# Mutations in a nanobody modelled against a putative lumazine-binding protein

The target is a putative lumazine-binding protein from Bacteroidota, possibly one domain of a longer chain.

Target sequence: MKKLVLILALTLCFDCFSQEVENMEVEAVETVVNQFFEALEKQDTVLLKQVAFMEGQIWTVNNTVSPPRHRMRFFTDDLKSLISKNSYLETAKSMDVKIHVGMAMAWVPYEFRLNGEFSHCGVDVFTLVKKEDAWKIVNLSYTIDKEGCDHGV

Starting nanobody, numbered sequentially: QVQLVESGGGVVQAGGSLRLSCAASGSISKTDEMAWYRQAPGNVRRLVAAIGYSGRFTNYEDSVRGRFTISRDNAENTVSLQMNSLKPEDTAIYYCNVESAPVGSGPGEESWGQGTQVTVSS

Predicted complex (target, then binder):
């Protein structure tokens, strides 16, 4: 009975440590995703290069046309276009992060404002890899929606 | 500011061919996508075909696939739509469109031509 209780206590301590490490990795991924939104808002090309792999792909699914239209580009395309007279604000409504060792995915419902006005909402799906102890975005796929949005949040 | 001028519309018999052309003037980026839309009377404007800068990525409405071909001349900033085996249901106003590259999860900025009428008689 005393040995079984000790084994259970050690197992619970190991689980607590594993949960704390996972939470720190989730926060690290969330930081990188938020830095991507910051790079967009501040039009910061240095920050964009830090948080995203420039050869990574961006896929757009535009649900506001019939049939739905999709496009592909690279993060290098965003780098070239980032500095603009336009004002961009991308706001996450929530962020759900999944991590497996050196890979992460973030599911991010969002709202986008262009020049201070509501443009659209959608879902961002980020794929990240851990490179040299830092998380880096290697793919963004996102929807453009105008129906079912909460314009006030 | 981008200005778009369509040409090549007209009246044609069913089974015939037309070639639409659209010339863009003003600031056009190599990342801009060009497209043709159409609007039949009483209907919403719908995508017909789109083409990226390299010409490698194209998209077609199902009803025109195999009959229409979109092409782009980046030196002249023109997009063309070769329309073969035309049917009466292809009758519409055809609009040229340029969409700038998005940034982040943003939309592209769009510019539209004034449209060119295509009428296919049976």
């Amino acid at each position: 009975m005393k040995k079984l209780v000790l084994i259970l206590a050690l197992t619970l301590c190991f689980d607590c440590f594993s949960q704390e490490v996972e939470n720190m990795e989730v926060e690290a991924v969330e930081t990188v995703v938020n830095q991507f939104f910051e790079a967009l808002e501040k039009q910061d090309t240095v920050l964009l290069k830090q948080v995203a792999f420039m050869e990574g792909q961006i896929w757009t699914v535009n649900n506001t046309v019939s049939p739905p239209r999709h496009r592909m580009r690279f993060f290098t395309d965003d780098l070239k276009s980032l500095i603009s007279k336009n004002s961009y604000l991308e706001t996450a409504k929530s962020m759900d992060v999944k991590i497996h060792v050196g890979m992460a995915m973030a599911w991010v419902p969002y709202e986008f404002r262009l020049n201070g006005e509501f443009s659209h909402c959608g879902v961002d799906v980020f794929t990240l890899v851990k490179k040299e102890d830092a998380w880096k975005i290697v793919n963004l796929s996102y929807t453009i929606d105008k129906e079912g949005c909460d314009h006030g949040v | 500011q981008v200005q778009l001028v369509e040409s090549g519309g007209g009246v044609v018999q069913a089974g015939g061919s037309l070639r639409l052309s659209c010339a863009a003037s003003g600031s056009i980026s190599k990342t801009d996508e060009m497209a043709w839309y159409r609007q039949a009377p009483g209907n919403v404007r719908r995508l017909v075909a789109a083409i990226g800068y390299s010409g490698r990525f194209t998209n077609y409405e199902d009803s025109v696939r195999g009959r229409f071909t979109i092409s782009r001349d980046n030196a002249e900033n023109t997009v063309s739509l070769q329309m073969n085996s035309l049917k009466p249901e292809d009758t519409a106003i055809y609009y040229c469109n340029v969409e700038s590259a998005p940034v982040g999860s943003g939309p592209g900025e769009e510019s539209w031509g004034q449209g060119t009428q295509v009428t296919v008689s049976s």

Every structure and every effect described here was computed by modelling, and none has been confirmed by experiment.

## Variant 1: S100P and E109R

As for S100P with E109R, the binder ended up with far worse predicted binding, so the starting design stayed the parent. Both positions lie in CDR3. In the parent, Ser100 made only slight contact with the target's Arg71, and Glu109 had no steady partner. The model could not place the variant reliably, so no new contacts could be read. Little was lost at either residue, and the old contacts do not explain so large a drop.

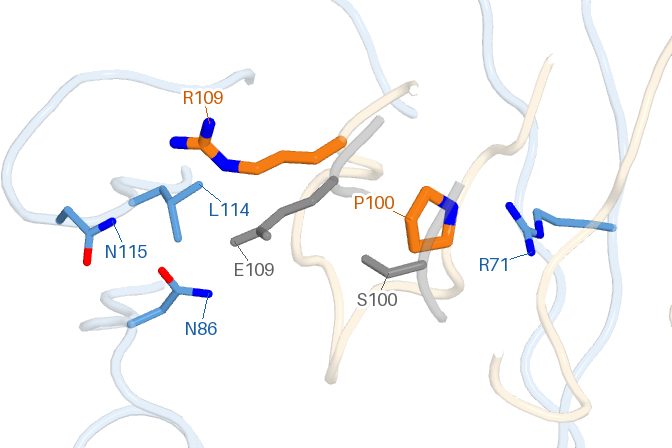
Close-up of S100P and E109R, with the old side chains gray, the new ones orange and the target's residues, including Arg71 and Asn86, blue. Here and below, any dashes link polar atoms that lie close in one sampled model; only those that persist from model to model count as bonds in the text.

## Variant 2: S105G and E109L

S105G with E109L, binding outlook: likely strongly negative. The parent was kept. Ser105, in CDR3, was richly connected: it hydrogen-bonded to the target's Glu90 and Asp124, lay against Tyr110 and Tyr142, and used its backbone to reach Glu90, Tyr110 and His120. Glu109 had no steady contact. The variant's placement was too uncertain to interpret. Glycine has no side chain to offer the two acids, which may have contributed, though the mutations were made together.

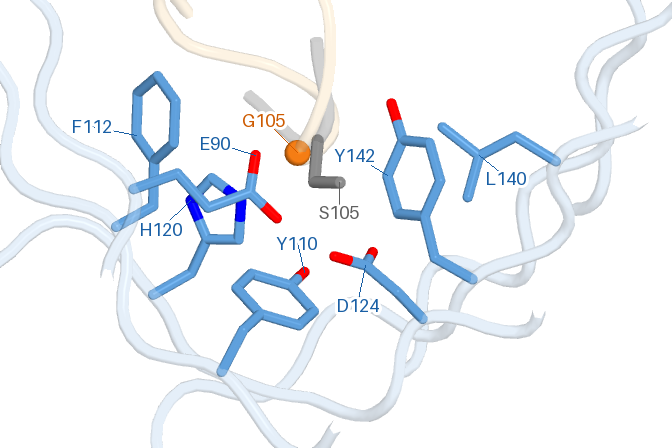
Close-up of S105G, with the target's Glu90, Tyr110, Asp124 and Tyr142 among the residues drawn.

## Variant 3: S100P

Computed for S100P: far weaker binding to the target. The parent was unchanged. This variant tested the CDR3 proline without any change at Glu109, and again the model gave no dependable placement. Proline was therefore enough on its own to produce a large predicted loss in this parent. Since Ser100 had only grazed the target's Arg71, the contacts do not show why.

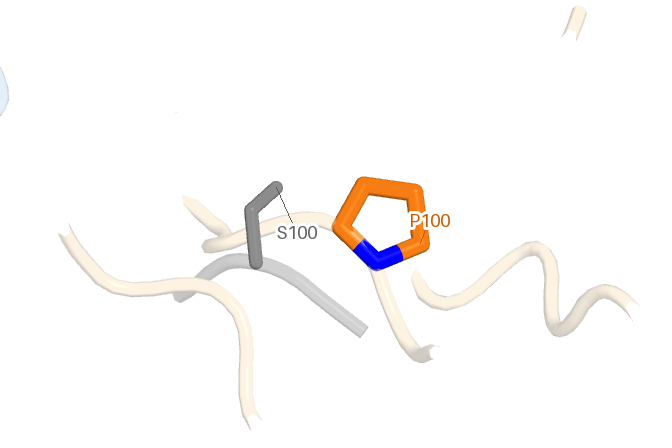
Close-up of S100P, with no target residue close enough to be drawn.

## Variant 4: K30R, P102G and P107R

As for K30R, P102G and P107R together, the binder ended up with better predicted binding, and this variant became the new parent. Residue 30, in CDR1, had no steady contact before or after. In CDR3, Pro102 had rested against the target's Arg73, while Gly102 hydrogen-bonded to it through the backbone. Pro107 had touched Phe112 and His120; Arg107 lay against His120 and Ile144, with its positive charge uncomfortably near Lys146. Val103 also gained contact with Asp78. The long arginine side chain may have offered more surface to Ile144, but the gain cannot be assigned to any one mutation.

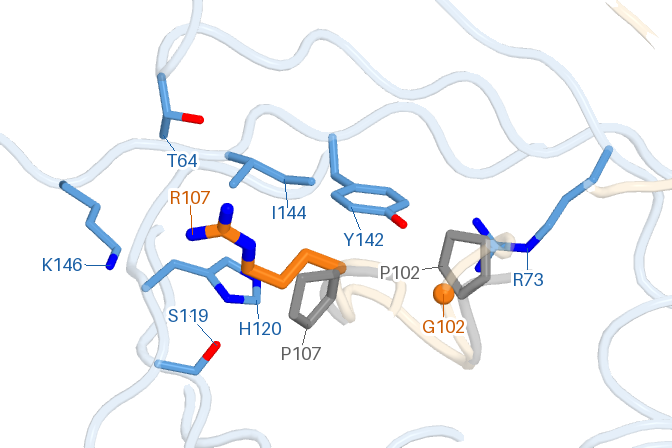
Close-up of P102G and P107R, with the target's Arg73, His120, Ile144 and Lys146 among the residues drawn.

## Variant 5: T31W, S100R and G102Q

T31W, S100R and G102Q, binding outlook: likely strongly negative. The parent was retained. In it, Thr31 of CDR1 touched the target's Asp77 and made a backbone hydrogen bond to Arg71. Ser100 made another to Arg71, and Gly102 one to Arg73. None of these could be traced in the variant, whose position was unresolved. All three replacements were bulkier, and Arg100 brought positive charge towards Arg71, so crowding or repulsion is a plausible cause. The variant does not separate them.

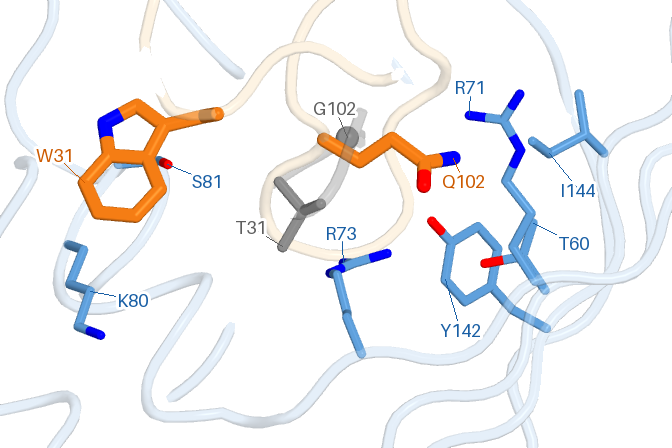
Close-up of T31W and G102Q, with the target's Arg71 and Arg73 among the residues drawn.

## Variant 6: S100K and S105L

Computed for S100K with S105L: far weaker binding to the target. The parent did not change. Ser100 had been hydrogen-bonded to the target's Arg71 through its backbone, and Ser105 still held its polar network around Glu90 and Asp124. No trustworthy arrangement emerged for the variant. Leucine cannot hydrogen-bond through its side chain, so it probably suited the two acids poorly, but Lys100 may also have contributed.

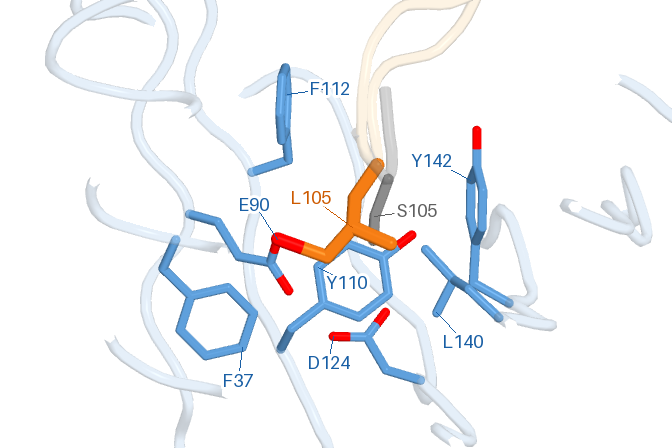
Close-up of S105L, with the target's Glu90, Tyr110, Asp124 and Tyr142 among the residues drawn.

## Variant 7: S100P, R107P and E109R

As for S100P, R107P and E109R together, the binder ended up with far worse predicted binding, leaving the parent in place. All three mutations fell in CDR3. Arg107 had contacted the target's His120 and Ile144 near the like-charged Lys146, Ser100 had a backbone hydrogen bond to Arg71, and Glu109 lightly touched Asn86. The model settled on no clear placement. Restoring Pro107 removed the long arginine side chain, a possible cost, but its share cannot be separated from the others.

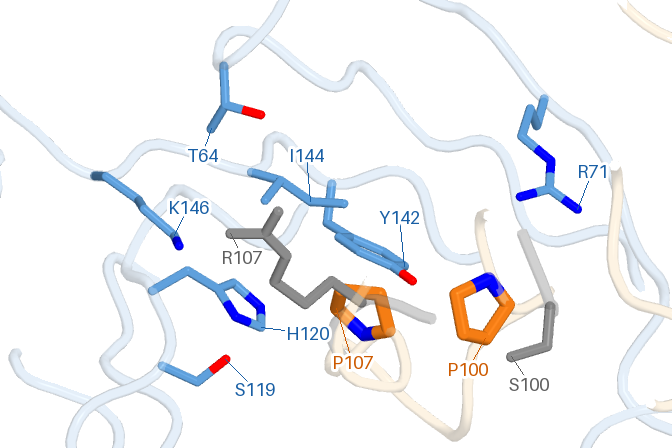
Close-up of S100P and R107P, with the target's Arg71, His120, Ile144 and Lys146 among the residues drawn.

## Variant 8: E33Q and G102F

E33Q with G102F, binding outlook: likely negative. The parent was kept. Glu33, in CDR1, had formed a salt bridge with the target's Arg69; Gln33 only lay against Arg71. In CDR3, Phe102 replaced a backbone hydrogen bond to Arg73 with side-chain contact. The whole pose shifted: Phe57 met Phe74 and Glu110 formed a salt bridge with Arg69, while contacts from Thr31, Leu47 and Ser100 disappeared. Glutamine's lack of charge beside arginines is a likely part of the loss.

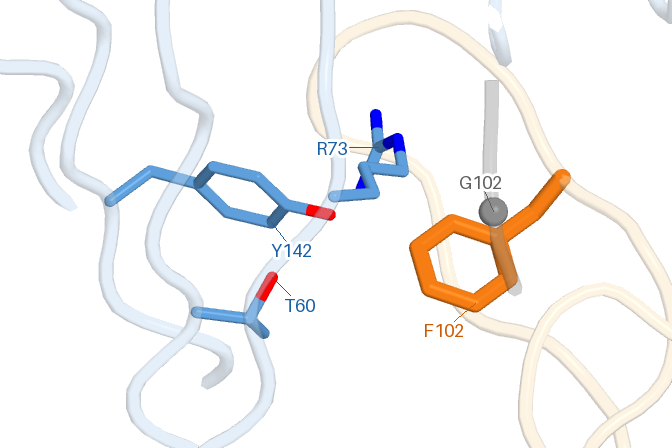
Close-up of G102F, with the target's Thr60, Arg73 and Tyr142 drawn.

## Variant 9: G55R and E109R

Computed for G55R with E109R: essentially unaltered binding to the target. The parent was retained. Residue 55, in CDR2, had no steady contact with either side chain. At position 109 in CDR3, the slight touch on the target's Asn86 vanished. Gly104 also lost its backbone hydrogen bond to Tyr142, apparently at little cost. Both positions seem to lie outside the working interface, which would fit the flat result.

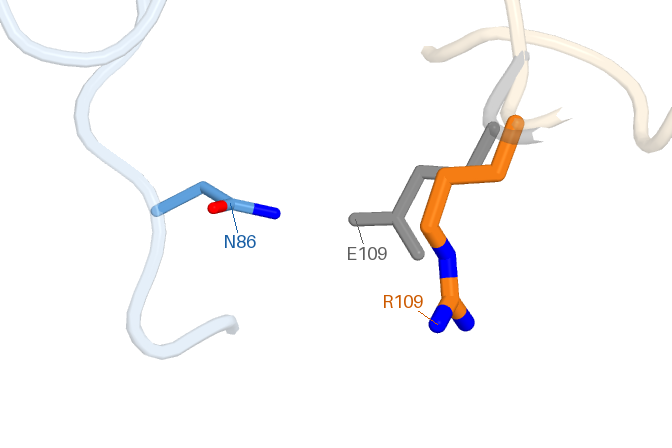
Close-up of E109R, with the target's Asn86 drawn.

## Variant 10: S100R, G102L and G104A

As for S100R, G102L and G104A together, the binder ended up with worse predicted binding, so the parent stood. In CDR3, Arg100 kept the backbone hydrogen bond to the target's Arg71. Leu102 exchanged its backbone bond to Arg73 for contact with Thr60, Arg71 and Arg73. Ala104 kept its backbone bonds to Arg73, Asp78 and Tyr142 and added contact with Phe36 and Leu40. Val103 lost Asp78, and Ser105 lost a backbone bond to Glu90. Placing greasy Leu102 among arginines may have been unfavorable, but the added contacts leave the result only partly explained.

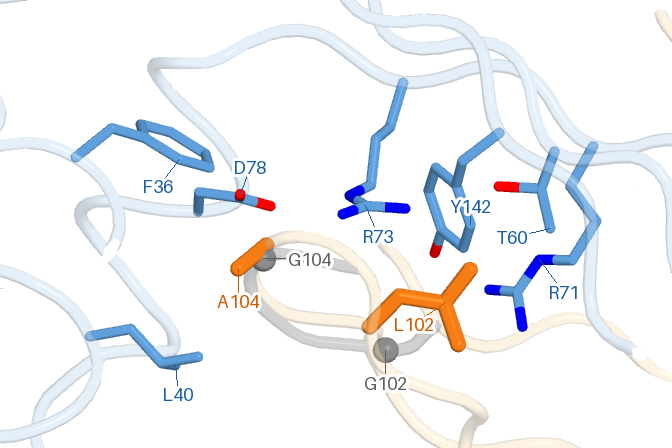
Close-up of G102L and G104A, with the target's Phe36, Leu40, Arg71 and Arg73 among the residues drawn.

## Variant 11: S105L

S105L, binding outlook: likely strongly negative. The parent was unchanged. This variant isolated leucine at the CDR3 position where serine bonded to the target's Glu90 and Asp124 and lay beside Tyr110 and Tyr142. Once more the binder could not be placed with any certainty. Leucine alone was thus enough for a large predicted loss, probably because a larger, nonpolar side chain cannot satisfy the two acids.

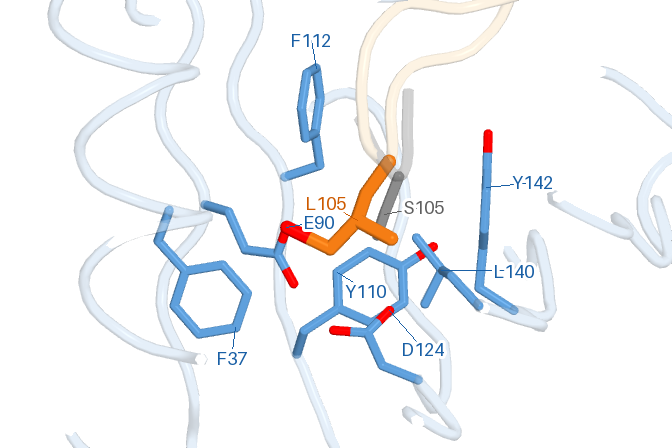
Close-up of S105L, with the target's Phe112, Asp124, Leu140 and Tyr142 among the residues drawn.

## Variant 12: G106R

Computed for G106R: far weaker binding to the target. The parent remained. Gly106, in CDR3, had made a backbone hydrogen bond to the target's Tyr142. With arginine there, the model offered no usable placement. The likeliest reason is size: a long side chain replaced none at all, in a stretch of the loop held close to the target.

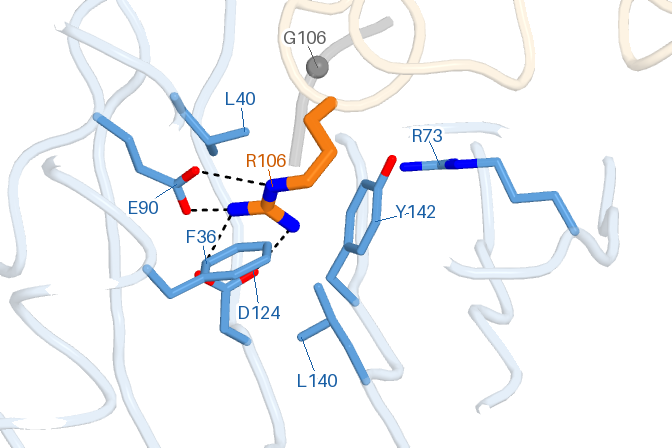
Close-up of G106R, with the target's Leu40, Glu90, Asp124 and Tyr142 among the residues drawn.

## Variant 13: T31S and S105N

As for T31S with S105N, the binder ended up with worse predicted binding, and the parent was not replaced. Ser31, in CDR1, kept the backbone hydrogen bond to the target's Arg71 but lost contact with Asp77. Asn105, in CDR3, still hydrogen-bonded to Glu90 and Asp124, but its backbone kept only the bond to His120. Val103 let go of Asp78. Asparagine is polar but larger than serine, so it may have fitted less well, although T31S could share the blame.

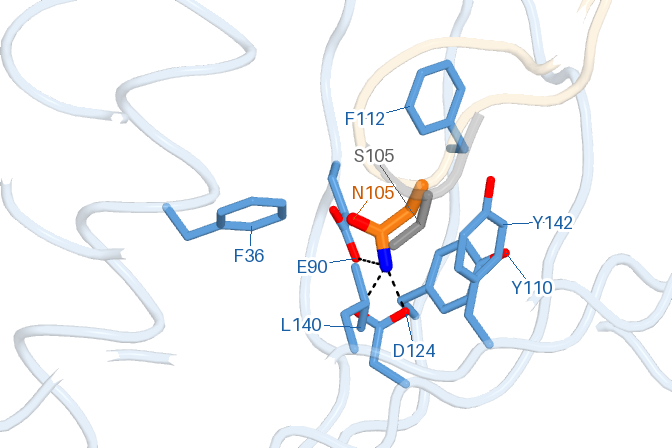
Close-up of S105N, with the target's Glu90, Tyr110, Asp124 and Tyr142 among the residues drawn.

## Variant 14: S100P in the current parent

S100P, binding outlook: likely positive. This variant became the new parent. Pro100, in CDR3, kept the backbone hydrogen bond to the target's Arg71, and Glu99 gained one to Asn62. Against that, Thr31 lost Asp77, Tyr37 lost its hydrogen bond to Arg69, and Val103 lost Asp78. The contact changes do not clearly explain the gain. The same mutation had fared far worse in the starting design, so its effect depended on the surrounding sequence.

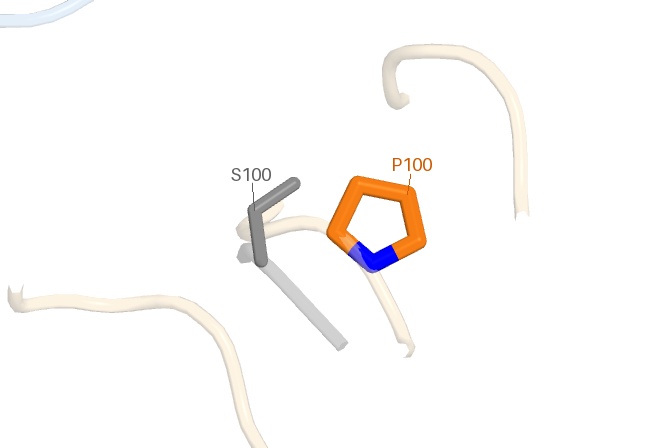
Close-up of S100P, with no target residue close enough to be drawn.

## Variant 15: E99Y

Computed for E99Y: weaker binding to the target. The parent was kept. Glu99, in CDR3, had formed salt bridges with the target's Arg69 and Arg71 and a hydrogen bond to Asn62. Tyr99 kept the bond to Asn62, lay against all three residues and added a backbone bond to Arg71. Tyrosine is uncharged, however, and losing the negative charge opposite two arginines probably outweighed the extra contact.

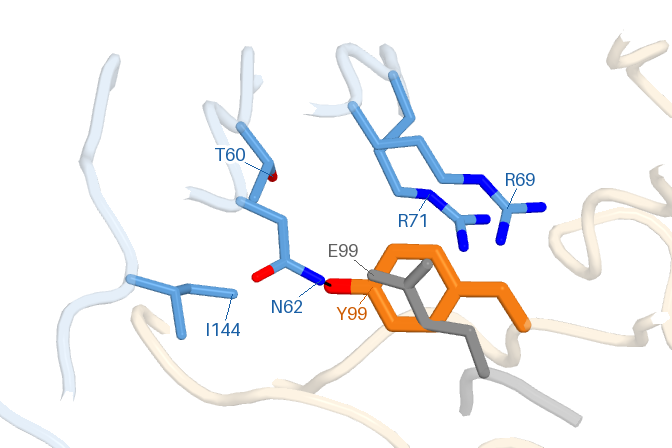
Close-up of E99Y, with the target's Asn62, Arg69 and Arg71 among the residues drawn.

## Variant 16: A50V and S105A

As for A50V with S105A, the binder ended up with far worse predicted binding, so the parent held. Ala50, in CDR2, had only brushed the target's Arg69. Ser105 had still bonded to Glu90 and Asp124. The variant's placement could not be relied on. Alanine is close to serine in size but lacks its hydroxyl, so lost polarity is a reasonable suspect, with Val50 a possible contributor.

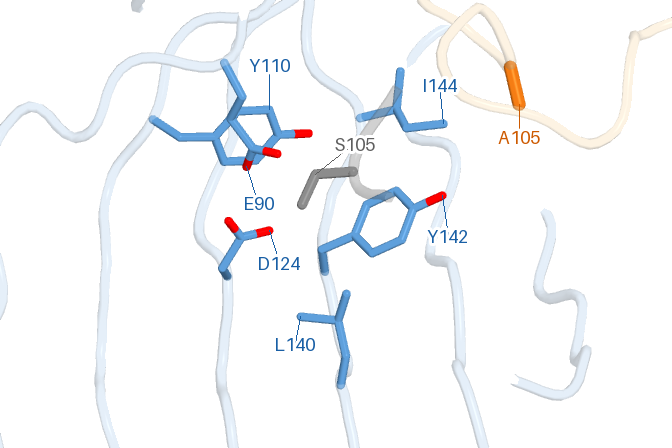
Close-up of S105A laid onto the earlier design's pose, with the target's Glu90, Tyr110, Asp124 and Tyr142 among the residues drawn.

## Variant 17: T31N and E33D

T31N with E33D, binding outlook: likely positive. This variant became the parent. In CDR1, Thr31 had only lightly touched the target's Arg71, whereas Asn31 made a backbone hydrogen bond to it. Asp33 kept the salt bridges to Arg69 and Arg71 that Glu33 had formed, and Glu99 gained contact with Arg71. Keeping the negative charge at position 33 suits the two arginines, but the gain belongs to the pair.

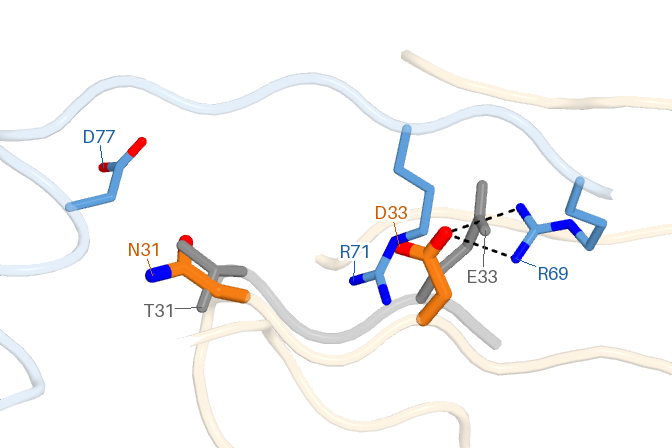
Close-up of T31N and E33D, with the target's Arg69, Arg71 and Asp77 drawn.

## The final design

The last parent was the best design overall, with far better predicted binding than the start, though its modelled interface earned only moderate confidence. It carries K30R, T31N, E33D, S100P, P102G and P107R.

Final nanobody sequence: QVQLVESGGGVVQAGGSLRLSCAASGSISRNDDMAWYRQAPGNVRRLVAAIGYSGRFTNYEDSVRGRFTISRDNAENTVSLQMNSLKPEDTAIYYCNVEPAGVGSGRGEESWGQGTQVTVSS

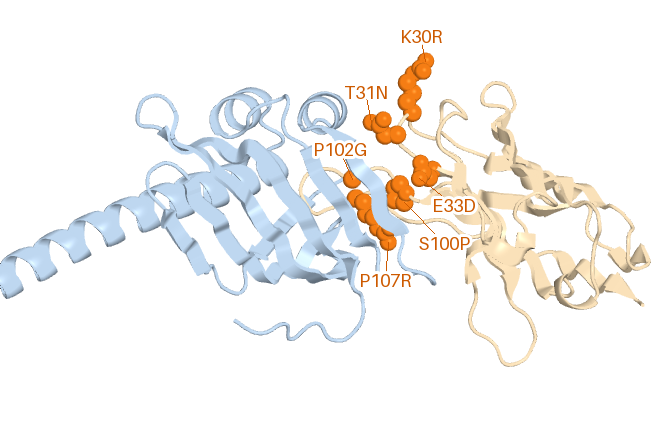
The whole final complex, with the target pale blue, the binder pale orange and the side chains that differ from the start shown as orange spheres.

## What this target wants from a binder

The predictions favor negative charge opposite the target's Arg69 and Arg71. Glu99 is the clearest case, since tyrosine alone weakened the modelled binding. Position 33 seems to want an acid too: aspartate appeared in a gain and glutamine in a loss, each alongside another mutation.

Position 105 favors serine, small and polar, facing Glu90 and Asp124. Leucine failed by itself, while glycine, alanine and asparagine all appeared in losing pairs. Gly106 should stay small, at least to the extent of avoiding arginine.

Gly102 came in with a gain, and phenylalanine, leucine and glutamine there all accompanied losses, so a small residue looks safer, without proof from a single mutation. Val103 was never changed; its nonpolar side chain meets Leu40, Leu82 and Tyr88 and seems worth keeping.

Pro100 depends on context. It failed whenever Pro107 was present and helped with Arg107, which hints that the two positions are linked. Positions 55 and 109 appear to offer little: arginine at both left the prediction about level.